Editing a nanobody against a bacterial immunoglobulin

The starting design is a 122-residue nanobody, modelled with all three CDR loops against its target, a bacterial protein designated an immunoglobulin. Every structure and binding effect described here is computed, not measured.

Target sequence: MNLTRYEQETIVNYNAGEQTATLYTRDKAVMRKLDALVADFPGTYSLTNQDEVSRTYSFPKSYVSYRKPRAVSAEQRERARVRMTQINSTDNSHKKEKNTYHVE

Starting nanobody: EVQLLESGGGLVQPGGSLRLSCAASGFSFSYYAMSWVRQAPGKGPEWVSGIFFDPDVTYYADSVKGRFTISRDNSKNTLYLQMNSLRAEDTAVYYCAKVKGYINGVEYVDYRGQGTLVTVSS

Modelled complex:
Amino acid sequence: MNLTRYEQETIVNYNAGEQTATLYTRDKAVMRKLDALVADFPGTYSLTNQDEVSRTYSFPKSYVSYRKPRAVSAEQRERARVRMTQINSTDNSHKKEKNTYHVE
Amino acid sequence: EVQLLESGGGLVQPGGSLRLSCAASGFSFSYYAMSWVRQAPGKGPEWVSGIFFDPDVTYYADSVKGRFTISRDNSKNTLYLQMNSLRAEDTAVYYCAKVKGYINGVEYVDYRGQGTLVTVSS
Repeated sequence: MNLTRYEQETIVNYNAGEQTATLYTRDKAVMRKLDALVADFPGTYSLTNQDEVSRTYSFPKSYVSYRKPRAVSAEQRERARVRMTQINSTDNSHKKEKNTYHVE
Repeated sequence: EVQLLESGGGLVQPGGSLRLSCAASGFSFSYYAMSWVRQAPGKGPEWVSGIFFDPDVTYYADSVKGRFTISRDNSKNTLYLQMNSLRAEDTAVYYCAKVKGYINGVEYVDYRGQGTLVTVSS
């Protein structure tokens, strides 16, 4: 059934001790963004659970970022862009599974 | 009860085309990622292509990229695979699959159909 906007929640959960974050969402716009990341970077982004209304994703928690408001200097934005580009360019390699199908 | 019924397989010559269909029932088809998996005689299963709930989010095995097109019609609960420029090595039973998840580049499937046979031979 259709969810209200308030029911279309997204929750990002991580902690200091683990290396992965989880993202739970009932918002189809968020699902579209994360599905594209799973498709483009299947070694980095995982779709770990789904049902009719929700999805759960996992990814390295280092990709969670807290941005300054747009009024920050162009120099600061340029430094952040360079690091992000390097992180995105390193995805490859997959695990071996007998009861599953490889994507790639 | 989840049902996936593949159709459209048959005998075709190299270079030919086929379009596979998969009629889905027993679940809310439009909410789930779907895929095609194939199995050649005497070999293990091979992932072919996947599509997310948004029909614009698709992806392909390198061996079929540029030749095969996955699509879905959510209003008809139907998954498609358009196969062009077929080769002998595309000979396999093709299965429609309901995706459970993708973990570290590995697809996990909770249901698949009985398959439809595609034979590419001169």

Numbering is sequential along each chain and follows no antibody scheme. The binder's CDR2 lies against a target helix, from K28 to A39. CDR1 meets target Q50, D51, E52 and R55, while CDR3 follows the target strand from S46 to Q50 and also reaches V38 and P42. Each step edits the current lead, the best design so far.

How does I103->F rate as a change to binding? Harmful, the prediction says. Binder I103, in CDR3, rests against target T48, and with phenylalanine the complex cannot be modelled reliably. The ring may be too bulky beside this strand.

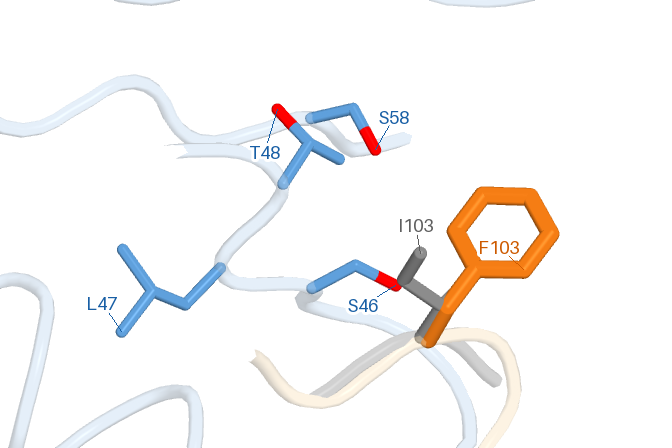
I103->F near target S46, L47, T48 and S58, with the old side chain gray, the new one orange and target residues blue. In every panel, a dashed line is a polar contact in that particular model; some don't hold up in repeat predictions, and the text doesn't count them.

Does E107->R favour binding or disfavour it? It is predicted to disfavour it. Binder E107, in CDR3, has no consistent contact with the target, yet reversing its charge leaves the binder's placement uncertain. The contacts do not explain this result.

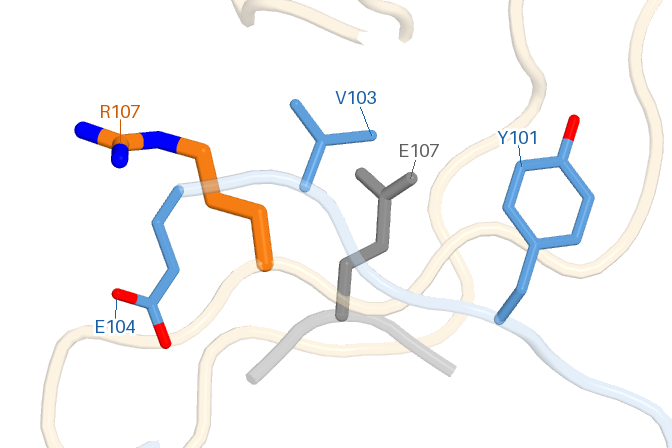
E107->R with target Y101, V103 and E104.

How does F53->I stack up against the current lead? Far behind in predicted binding. Binder F53, in CDR2, lies across K28, M31 and R32 of the target helix, and isoleucine yields no dependable pose. A broad ring probably covers the carbon-rich stems of those side chains better than a short, branched group.

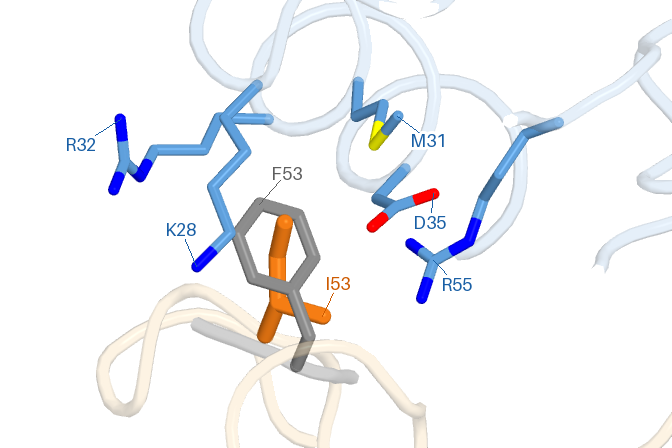
F53->I with target K28, M31, R32, D35 and R55.

With G101->A, would the complex be more or less stable? Much more stable, as modelled, so this variant becomes the current lead. Binder G101, in CDR3, only grazes target L47, whereas alanine settles against T48. Binder A33 also gains a backbone hydrogen bond to target Q50. The methyl group may both fill a small gap and steady the loop, since alanine permits fewer backbone shapes than glycine.

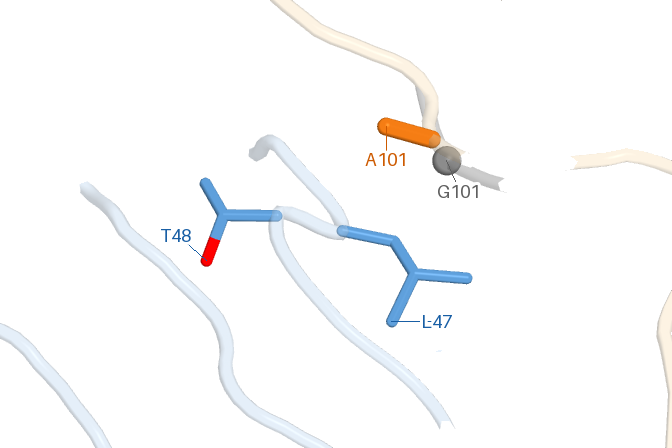
G101->A with target L47 and T48.

Is D54->Y likely to hurt the interaction? Yes, the predicted loss is large. Binder D54, in CDR2, touches target R32 and forms a salt bridge with it. Tyrosine leaves no trustworthy pose, plausibly because it removes the negative charge and adds bulk.

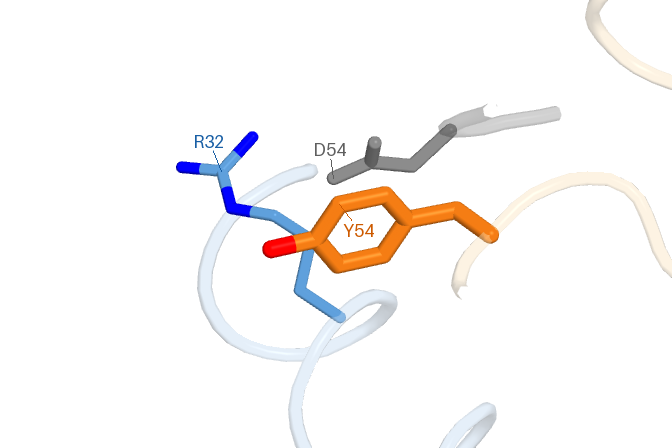
D54->Y with target R32.

What would you anticipate from F53->D? A steep decline in computed binding. The binder's ring no longer covers target K28, M31 and R32, and no convincing arrangement emerges. An acid might seem suited to the nearby lysine and arginine, but this result and the isoleucine one together suggest a need for a large, flat, nonpolar surface.

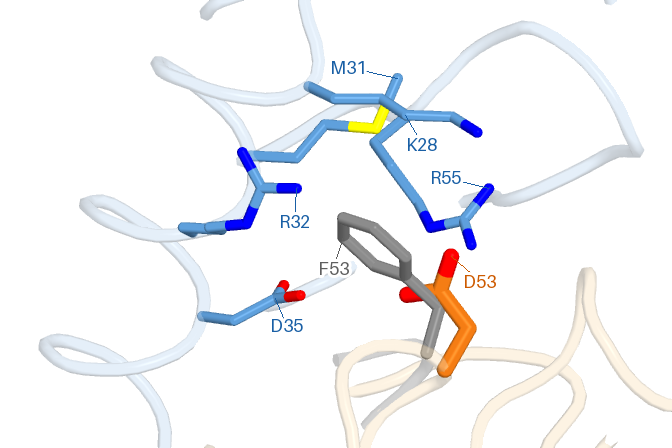
F53->D laid onto the earlier design's pose, with target K28, M31, R32, D35 and R55.

How would you rate Y31->N? Most likely neutral for predicted binding, so it is not kept. Binder Y31, in CDR1, leans on target E52 and makes a backbone hydrogen bond to R55. Asparagine keeps that bond and trades the E52 contact for a hydrogen bond to target K28. Binder S28 loses its hydrogen bond to E52, while binder I103 picks up contact with target T48. The gains and losses appear to cancel.

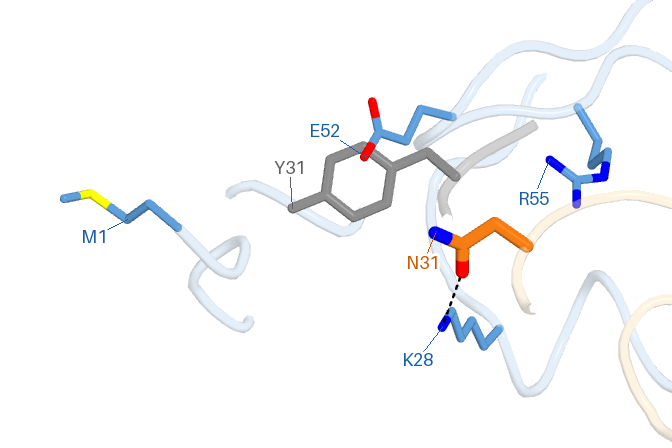
Y31->N with target M1, K28, E52 and R55.

Does Y32->N work for binding or against it? Strongly against it, by prediction. Binder Y32, in CDR1, spans target Q50, D51 and E52, while asparagine merely brushes Q50 and R55. Although binder Y31 gains contact with target K28, binder S28 and V57 lose their packing against target E52 and D35 respectively, and binder A33 loses its bond to Q50. The ring seems to help seat the wider interface.

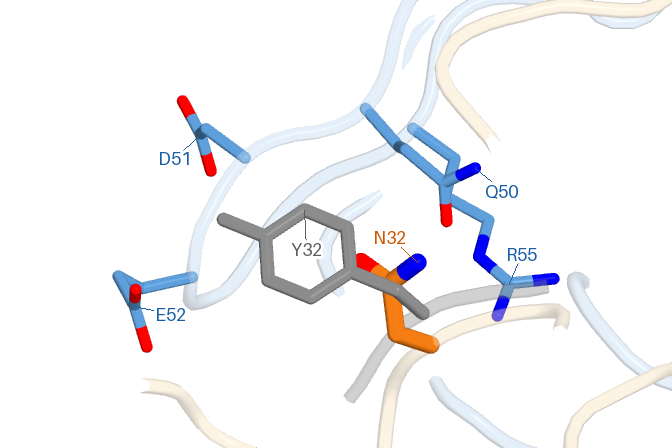
Y32->N with target Q50, D51, E52 and R55.

Where does Y32->A stand against the current lead? Behind it in modelled binding. Alanine likewise gives up the contact along target Q50 to E52 and only skims Q50 and R55. The penalty is smaller than for asparagine, perhaps because the other contacts survive.

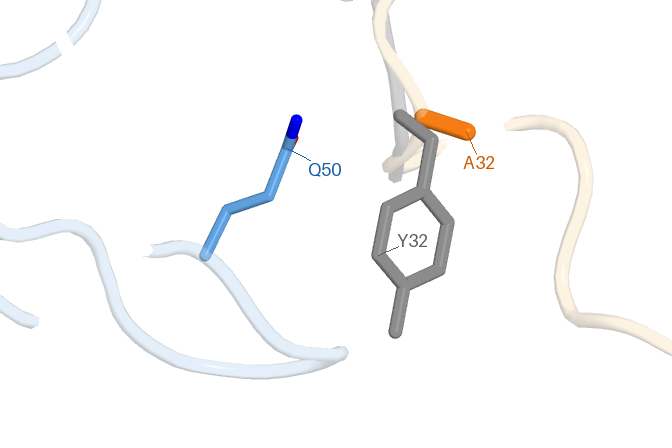
Y32->A with target Q50, the old binder laid onto the new pose.

Would F52->G make the complex more or less stable? Far less stable, as computed. Binder F52, in CDR2, sits against D35 and V38 of the target helix, and with glycine no clear binding mode is found. Removing the side chain probably leaves a hollow and may loosen the loop.

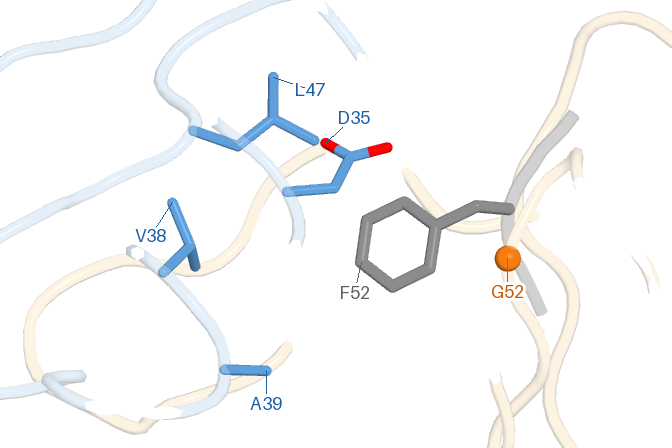
F52->G with target D35, V38, A39 and L47.

Should we expect Y102->F to hurt the interaction? Yes, predicted binding weakens. Binder Y102, in CDR3, nestles against target V38 and L47 and bonds to L47 backbone to backbone. Phenylalanine keeps the bond but rests on V38 and P42, while binder I103 gains contact with target T48. The hydroxyl may help hold the ring toward L47.

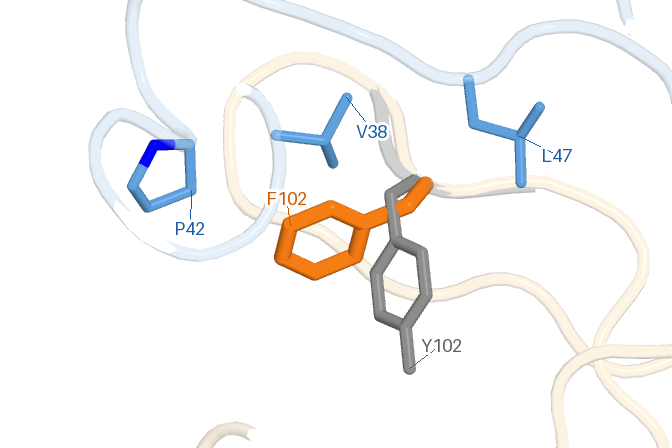
Y102->F with target V38, P42 and L47.

What outcome would you expect from A33->N? A large drop in predicted binding. Binder A33, in CDR1, makes a backbone hydrogen bond to target Q50, and the asparagine variant cannot be placed with confidence. Such a close approach may leave little room for a larger, polar side chain.

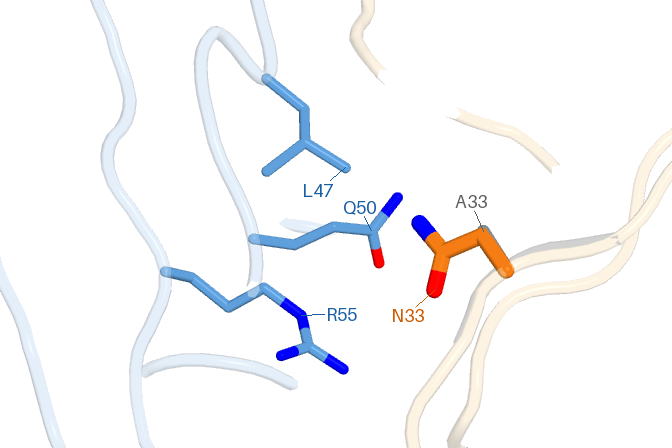
A33->N laid onto the earlier design's pose, with target L47, Q50 and R55.

How does V57->T rate? Very harmful to computed binding. Binder V57, in CDR2, touches target D35, and so does threonine, so the contacts alone give no explanation. The shapes are similar, but swapping a methyl for a hydroxyl may bury a polar group without a good partner.

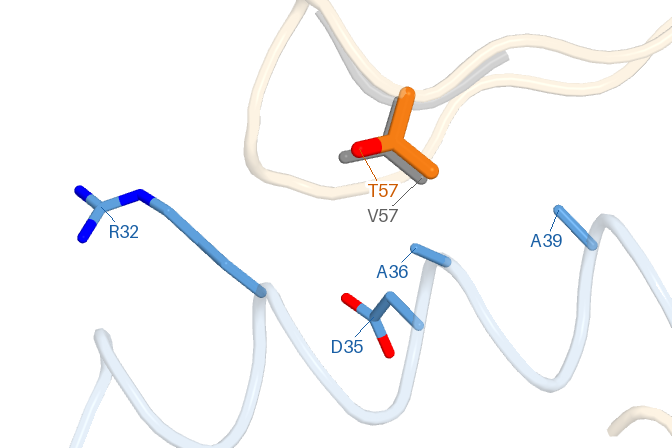
V57->T with target R32, D35, A36 and A39.

Does Y59->R favour or disfavour binding? Neither, the prediction suggests, and the current lead stays. Binder Y59, in CDR2, lies against target A39 and P42. Arginine preserves this and adds a hydrogen bond to the A39 backbone, a gain possibly offset by the cost of pinning down a flexible, charged side chain.

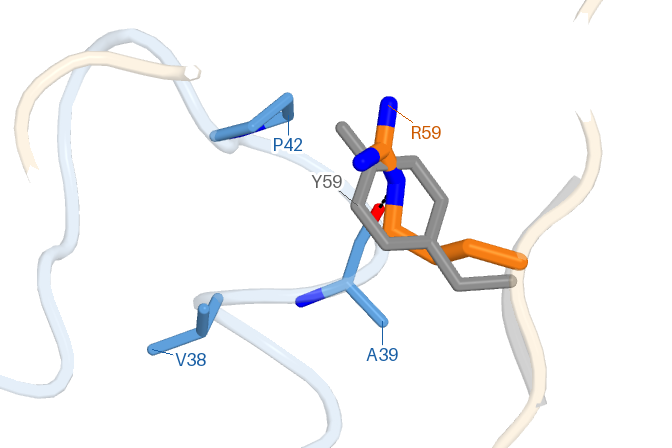
Y59->R with target V38, A39 and P42.

How does V57->I compare with the current lead? It is ahead in predicted binding and is carried forward alongside A101. The binder's valine reaches only target D35, while the longer isoleucine also meets R32. Taken with the threonine result, this suggests that the site rewards nonpolar surface, even beside charged residues.

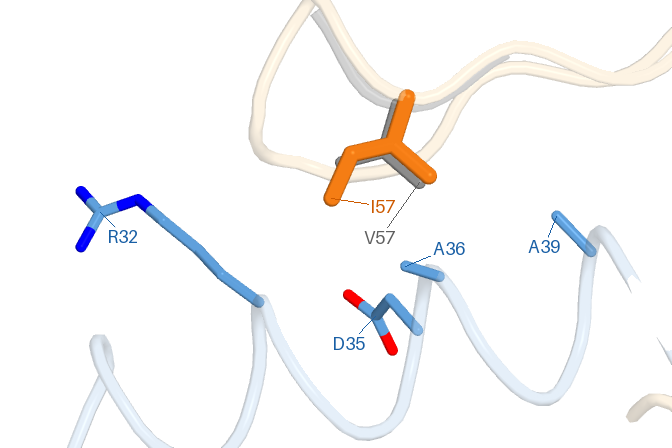
V57->I with target R32, D35, A36 and A39.

If Y59->F goes in, is the complex more or less stable? More stable, as modelled, so the edit joins the current lead. The binder's ring stays on target A39 but leaves P42, and binder Y31 loses a hydrogen bond to the backbone of target M1. These losses do not explain the gain, though shedding the hydroxyl may make the ring easier to bury.

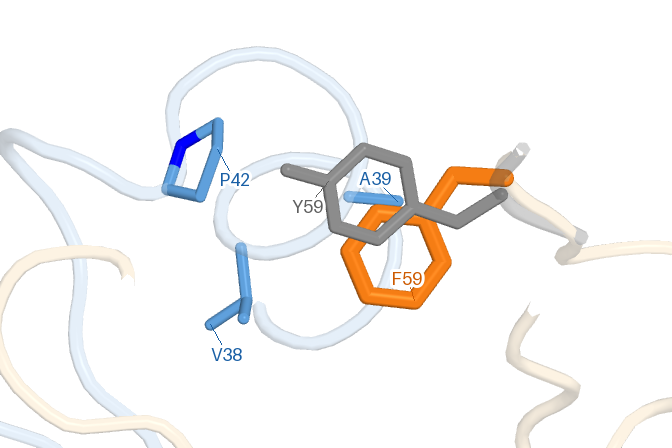
Y59->F with target V38, A39 and P42.

Is S28->G likely to hurt the interaction? No, predicted binding stays about the same, and the edit is not adopted. Binder S28, in CDR1, touches and hydrogen-bonds to target E52, which glycine scarcely reaches. That bond appears to contribute little, perhaps because water can replace it.

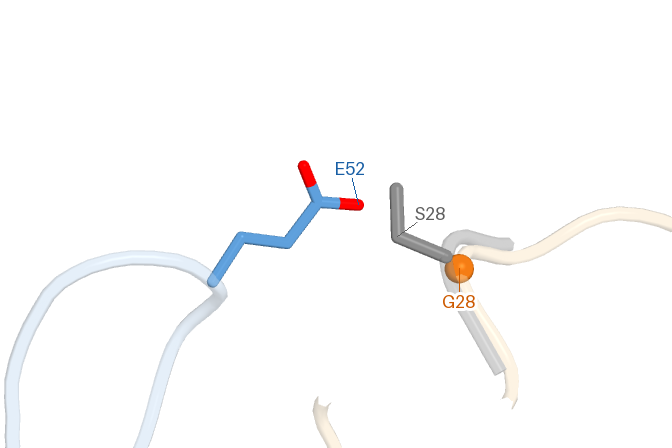
S28->G with target E52.

What would you anticipate from Y31->W? Essentially no change in computed binding, so tyrosine stays. The binder's ring contact shifts from target E52 to K28, the backbone hydrogen bond to R55 persists, and binder S28 loses its hold on E52. As with asparagine, the identity of this side chain seems to matter little.

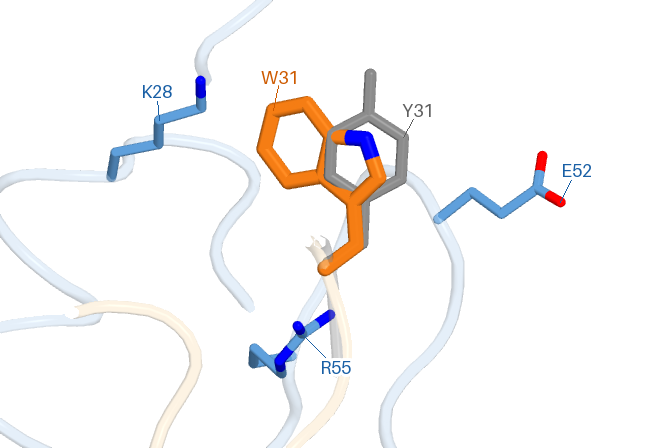
Y31->W with target K28, E52 and R55.

The best design overall carries G101->A + V57->I + Y59->F. Its predicted binding is far better than the starting design's, and its interface is modelled with confidence.

Final nanobody: EVQLLESGGGLVQPGGSLRLSCAASGFSFSYYAMSWVRQAPGKGPEWVSGIFFDPDITFYADSVKGRFTISRDNSKNTLYLQMNSLRAEDTAVYYCAKVKAYINGVEYVDYRGQGTLVTVSS

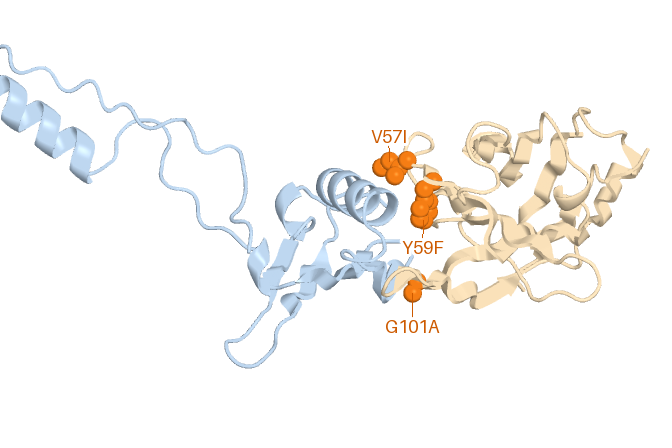
The whole final complex, with the target pale blue, the binder pale orange and side chains that differ from the start as orange spheres.

Along the target helix, the predictions favour a largely nonpolar CDR2. Binder F52 and F53 supply aromatic cover, I57 reaches target R32 and D35, and F59 rests on A39. Binder D54 adds a negative charge opposite target R32.

Along the target strand and its adjoining loop, they favour tyrosine at binder positions 32 and 102, alanine at 33 and 101, and isoleucine over phenylalanine at 103. Hydrogen bonds involving the backbone tie binder A33, V99, Y102 and N104 to that strand. Binder positions 28 and 31 tolerate the replacements tried.

The predictions argue against replacing the binder's rings at 32, 52 or 53 with smaller groups, putting a polar side chain at 33 or 57, removing the acid at 54 or the hydroxyl at 102, and reversing the charge at 107. The modelled gains all come from small increases in nonpolar character where the binder already meets the target.